The target, 4-oxalocrotonate tautomerase from Burkholderiales, in a sequence that may be one domain of it: MPLTRISAPRHLPHAKVKALADAAQEALVSTCNVPPNDLFQLLARFDAEEMILDPTFGGVRRSLDACIVEITFLQGRTDEQKRQLYKQLTARAVEAGFRPDDVMIALVENSRMDWSLGHGVAYADHVQSSKQAES
The starting binder, a nanobody: EVQLQASGGGLVQPGGSLRLSCAASGIVSNIKDMSWYRQAPGKQREVVATILKTGVKIYQDSVEGRFTISRDMAKNTVYLQMNSLKPEDTAVYFCNALTRTRSPSEYWGQGTQVTVSS

Residues in both chains are numbered sequentially along the sequences shown, so the binder's numbers do not follow an antibody numbering scheme.

The site on the target was built from two helical stretches, one running from K18 to T31 and the other from E80 to E95, with a loop at N33, V34 and P36 beside them. It was a strongly charged surface. Acids such as E26, E80 and E95 sat among bases such as K87 and R92, with small greasy patches at V29, A91 and P36.

The starting binder met it with all three of its loops and part of its framework. In CDR1, K32 formed a salt bridge with the target's E26, and D33 formed one with R92. In CDR2, T50 hydrogen-bonded to Q88, L52 lay against R92 and E95, T54 hydrogen-bonded to E95, and I58 covered Q88 and A91. The backbone of Y59 bonded to Q84 and K87. From the framework, D61 and E64 both paired with K87. In CDR3, L98 rested on E26 and E106 on P36.

Everything here, structures and binding outcomes alike, was computed by models, and none of it is an experimental finding.

The first mutant carried T54N, in CDR2. The predicted affinity conferred by this substitution exceeded that of the template. T54 had hydrogen-bonded to the target's E95 and packed against it. N54 kept the packing, but its hydrogen bond to E95 now came from its backbone. Nearby, L52 also reached A91, and the backbone of K53 bonded to E95. The gain perhaps came from this fuller set of contacts around E95. N54 went into the template.

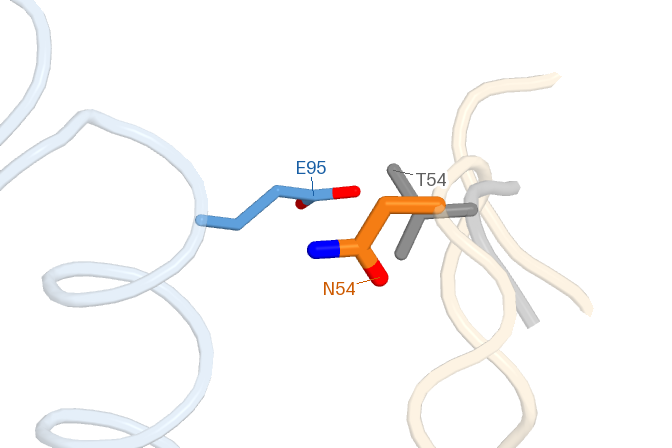
T54N in close-up, with the old side chain in gray, the new one in orange and the target's E95 in blue. Here and below, any dashes link polar atoms that lie close in one sampled model; some don't hold up in repeat predictions, and the text doesn't count them.

The next mutant combined T50R and Y59E, both in CDR2. As for this pair, the binder was predicted to end up binding far worse. In the template, T50 hydrogen-bonded to the target's Q88, while the backbone of Y59 held Q84 and K87. The model could not place the mutant reliably, so there were no new contacts to read. Two new charges on an already charged surface may have been hard to accommodate, but the pair was tested together and neither substitution can be singled out. The template stayed as it was.

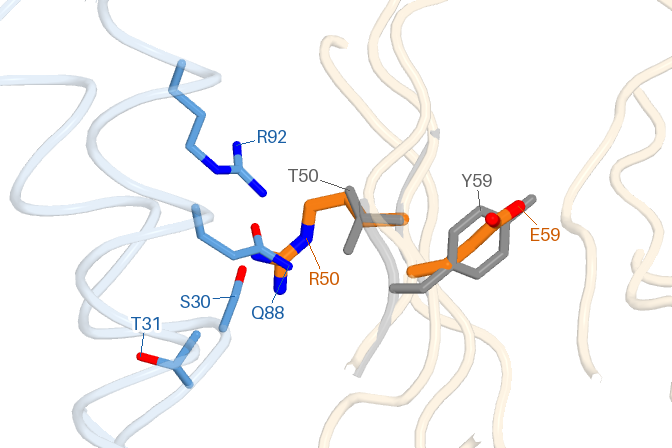
T50R and Y59E laid onto the earlier design's pose, with the target's S30, T31, Q88 and R92.

Then came R102G, in CDR3. With this substitution engineered in, the target was predicted to find the binder a tighter partner. Neither R102 nor G102 held any steady contact with the target, so the contacts do not explain the gain. G102 joined the template.

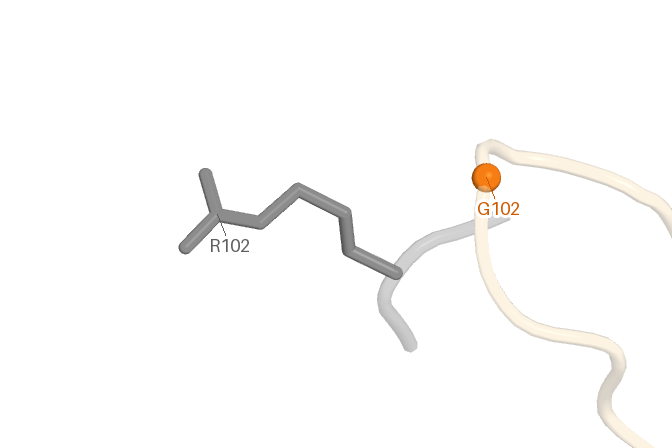
R102G, with the old binder laid onto the new pose; no target residue lies close enough to be drawn.

L52A, in CDR2, followed. With it, the modelled complex showed strongly impaired binding. L52 had been lying across the target's A91, R92 and E95, and the model found no trustworthy placement for the mutant. Alanine is much smaller than leucine, so it probably offered too little greasy surface for that patch. L52 stayed.

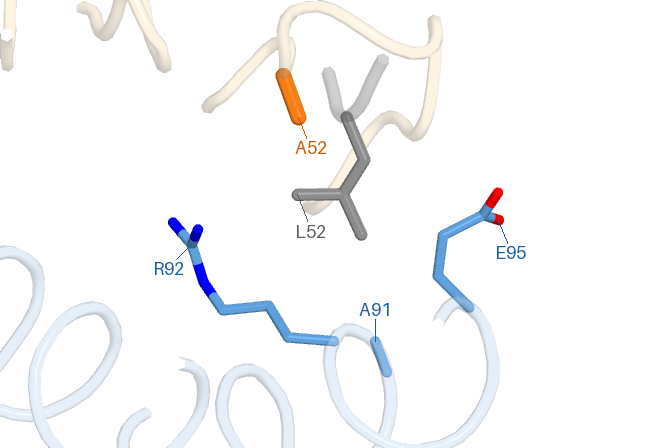
L52A in close-up, with the target's A91, R92 and E95.

V56T was also in CDR2. Under this substitution, predicted affinity for the target held steady. V56 had only grazed the target's A91, and T56 did the same. A side chain with so little contact probably had little to lose by becoming more polar. The template kept V56.

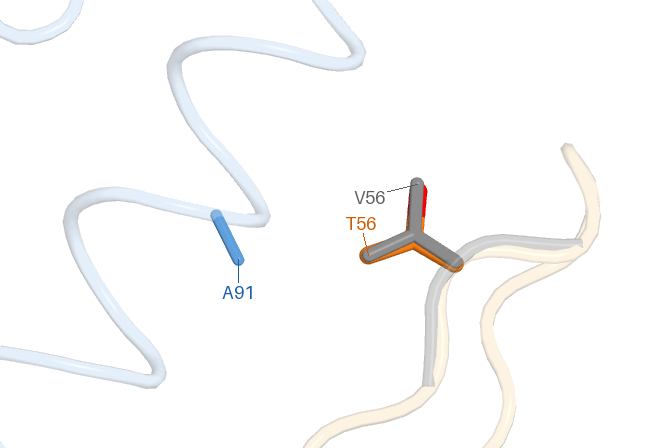
V56T in close-up, with the target's A91.

Another CDR2 mutant paired T50I with N54S. The binder bearing both was predicted to underperform the template. I50 packed on the target's Q88, where T50 had made a hydrogen bond. S54 held E95 through its side chain, but the backbone bond and the packing of N54 were gone. The backbone bond from K53 to E95 disappeared too, as did the packing of V47 on S30. Isoleucine's side chain cannot hydrogen-bond, which may have hurt beside Q88, though the two substitutions cannot be separated. Neither was kept.

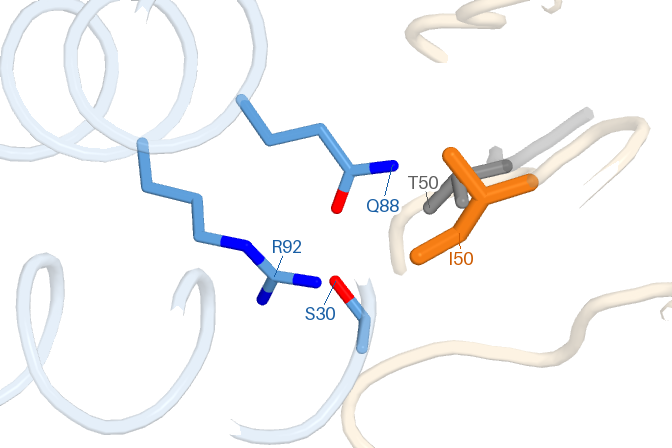
T50I in close-up, from the mutant that also carried N54S, with the target's S30, Q88 and R92.

L52I and E106T came together, one in CDR2 and one in CDR3. The affinity predicted for this pair trailed that of the template. I52 touched only R92 on the target, where L52 had also covered A91 and E95. T106 kept P36 but lost E106's contact with V29. N54 gained a side-chain hydrogen bond to E95, yet the backbone bonds to E95 from K53 and N54 were lost. Isoleucine's branched shape possibly fitted this patch less well, but the pair alone could not show which substitution mattered. The template was unchanged.

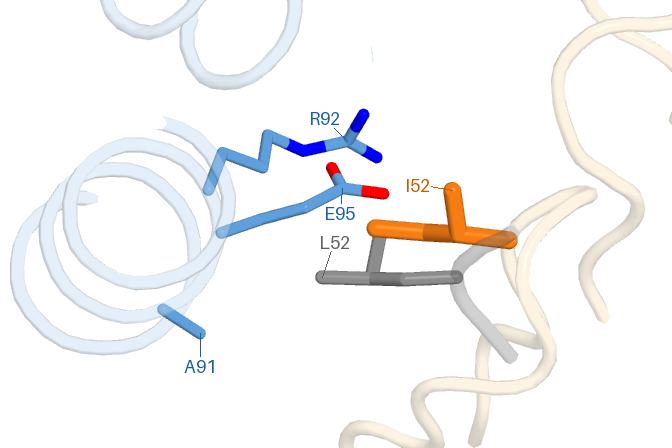
L52I in close-up, from the mutant that also carried E106T, with the target's A91, R92 and E95.

L52V tested the same CDR2 position on its own. As for this substitution, the binder was predicted to end up binding far worse. V52 did little more than brush the target's E95, and the backbone bonds from K53 and N54 to E95 went as well. Valine is shorter than leucine, and probably could not cover the patch. L52 stayed again.

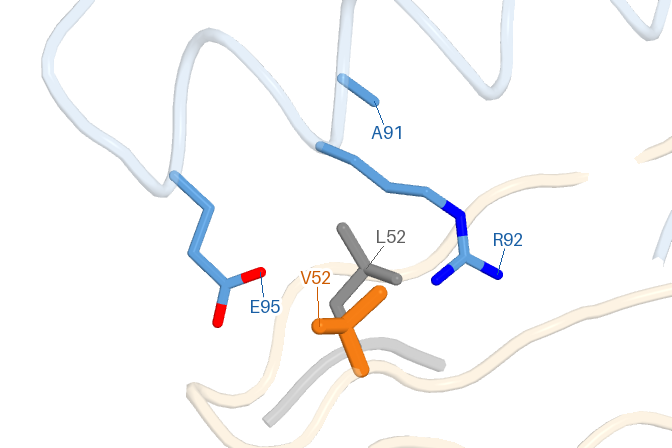
L52V in close-up, with the target's A91, R92 and E95.

D33E, in CDR1, kept the charge and lengthened the side chain. With it engineered in, the target was predicted to find the binder a much looser partner. E33 still paired with the target's R92, still sat near the like-charged E26, and even gained a hydrogen bond to S30. Elsewhere, though, L52 lost A91, and K53 and N54 lost their backbone bonds to E95. The extra length may have disturbed the neighboring CDR2 contacts. D33 remained.

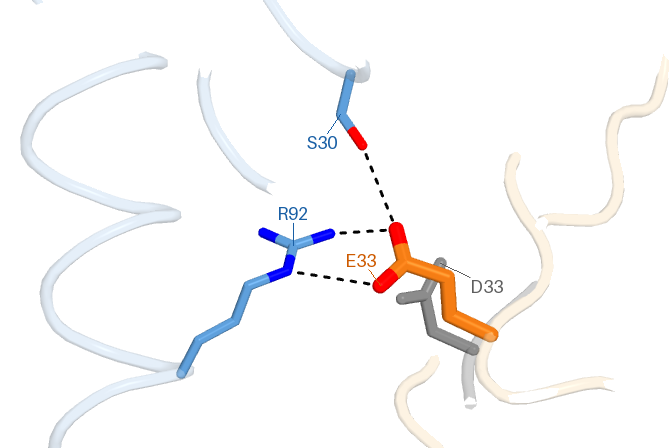
D33E in close-up, with the target's S30 and R92.

I58P returned to CDR2. With it, the modelled complex showed impaired binding. I58 had packed on the target's Q88 and A91, while P58 kept only Q88. Proline's compact ring probably covered less of the greasy surface there. I58 stayed in the template.

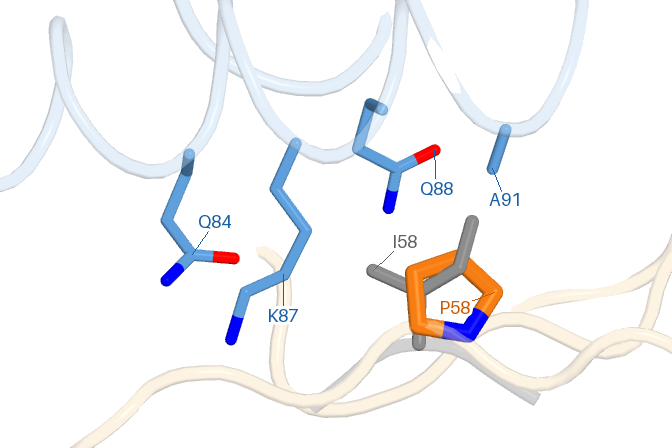
I58P in close-up, with the target's Q84, K87, Q88 and A91.

L52I was then tried without a partner. Under it, predicted affinity for the target went down sharply. I52 again kept R92 and lost A91 and E95. The backbone bonds from K53 and N54 to E95 vanished, as did the one from Y59 to Q84, although N54's side chain did bond to E95. So this substitution was costly by itself, which suggests that it accounted for at least part of the earlier pair's loss. L52 was retained.

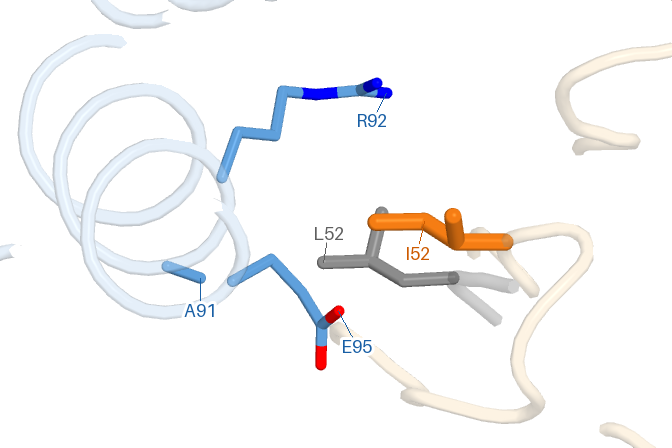
L52I as a single substitution, with the target's A91, R92 and E95.

P104L and E106Q, both in CDR3, were made together. The binder bearing them was predicted to outperform the template. P104 had touched only P36 on the target, whereas L104 spread over Q25, E26, V29 and P36. Q106 kept P36 but gave up V29. Two contacts were lost elsewhere, V47 with S30 and L98 with E26. Leucine's larger greasy side chain probably helped, but E106Q came with it, so the credit cannot be divided. Both entered the template.

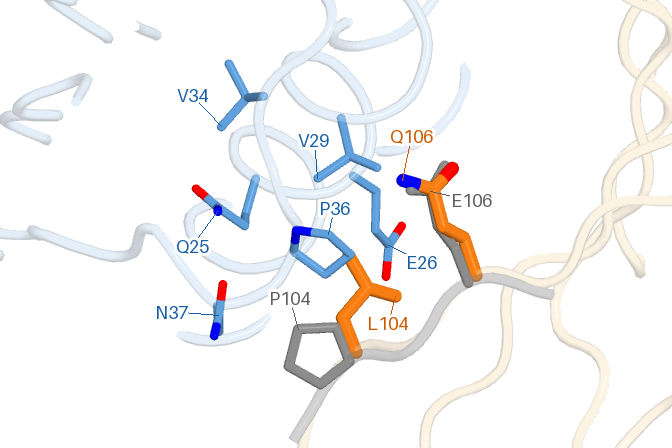
P104L and E106Q in close-up, with the target's Q25, E26, V29, V34, P36 and N37.

S105R sat between those two positions. The affinity predicted for this substitution equaled that of the template. S105 had barely met the target's P36, and R105 found no steady contact at all. The new charge apparently had no partner within reach. S105 was kept.

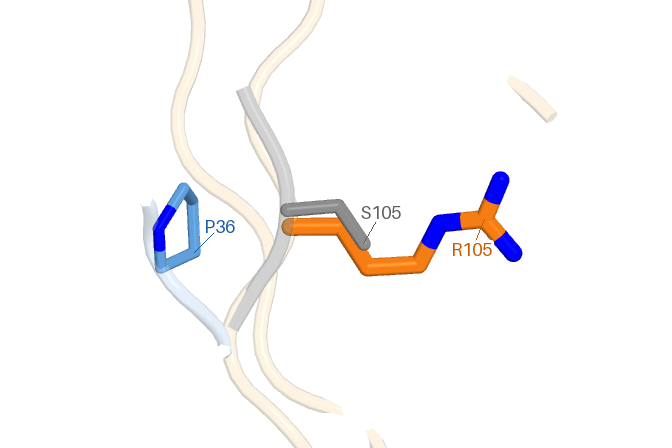
S105R in close-up, with the target's P36.

S105W put a large aromatic ring at the same place. As for this substitution, the binder was predicted to end up binding about as well as before. W105 made no steady contact either, and L104 lost its hold on Q25. Size, like charge, seemed to gain nothing here. The template still carried S105.

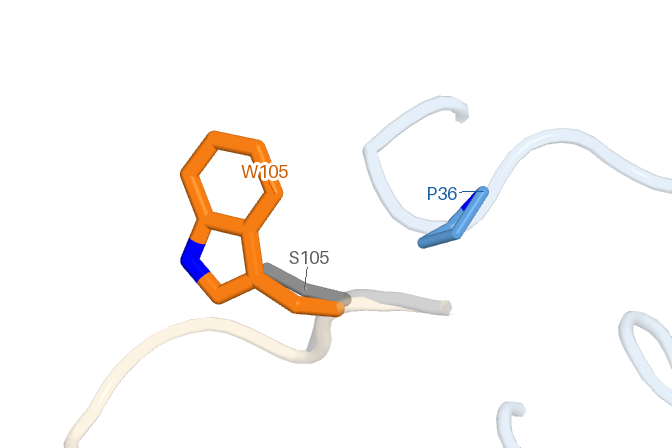
S105W in close-up, with the target's P36.

K32R, in CDR1, exchanged one positive charge for another. With it engineered in, the target was predicted to find the binder an unchanged partner. K32 had packed on the target's E26 and formed a salt bridge with it. R32 kept that salt bridge and added one with E95, while L98 packed on E26 once more. Preserving the charge probably preserved the main interaction. K32 stayed.

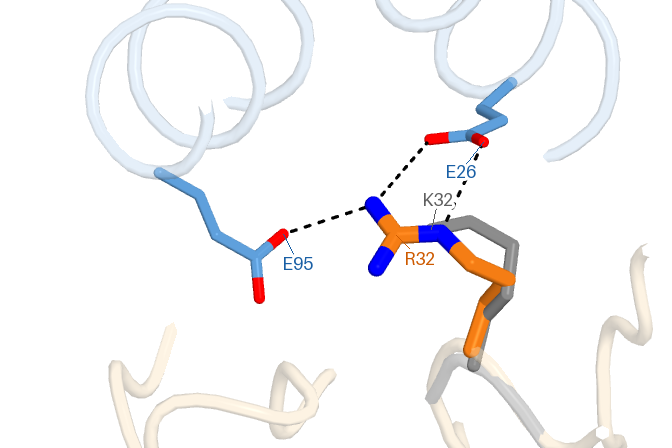
K32R in close-up, with the target's E26 and E95.

V56I revisited the edge of CDR2. With it, the modelled complex showed essentially unchanged binding. V56 had grazed A91, whereas I56 packed on the target's E95, and L98 regained E26. A greasy side chain against a charged glutamate probably adds little. V56 stayed.

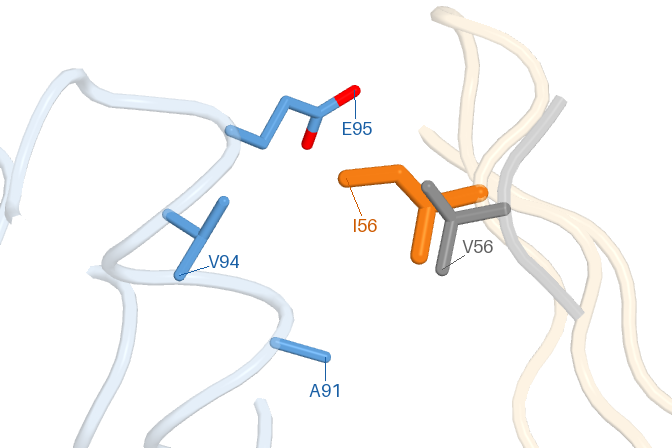
V56I in close-up, with the target's A91, V94 and E95.

That left the template with T54N, R102G, P104L and E106Q as the best design overall, predicted to bind far better than the starting binder.

The final binder: EVQLQASGGGLVQPGGSLRLSCAASGIVSNIKDMSWYRQAPGKQREVVATILKNGVKIYQDSVEGRFTISRDMAKNTVYLQMNSLKPEDTAVYFCNALTRTGSLSQYWGQGTQVTVSS

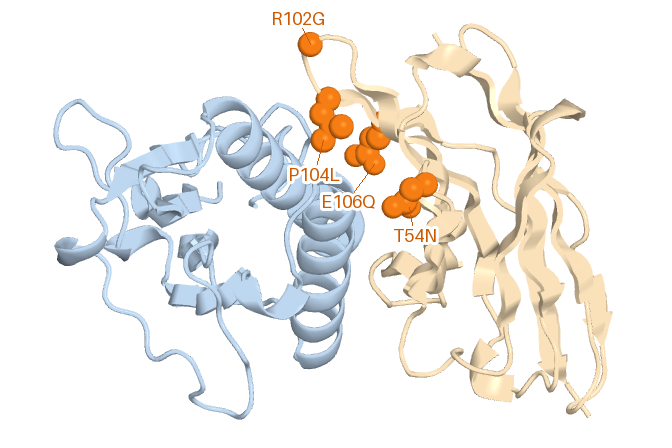
The whole final complex, with the target in pale blue, the binder in pale orange and the side chains that differ from the start as orange spheres.

So what does this target want from a binder? The predictions favor leucine at position 52, set against A91, R92 and E95; alanine, valine and isoleucine all fell well short there. They favor aspartate at 33 to pair with R92, since the longer glutamate did badly despite having the same charge. At 32, either lysine or arginine served opposite E26. Isoleucine suited 58, and proline did not.

Asparagine at 54 was favored over threonine beside E95. At 50, a polar threonine near Q88 looks the safer choice, with some doubt, because both replacements were tested alongside other changes. In CDR3, leucine at 104 and glutamine at 106 were favored as a pair, over V29 and P36. Glycine at 102 was favored too, for reasons the contacts do not show. Positions 56 and 105 tolerated what was tried and offered little to gain.

What to avoid, on these predictions, is trimming or reshaping the greasy contact at 52, lengthening the acid at 33, or placing new charges at 50 and 59 together.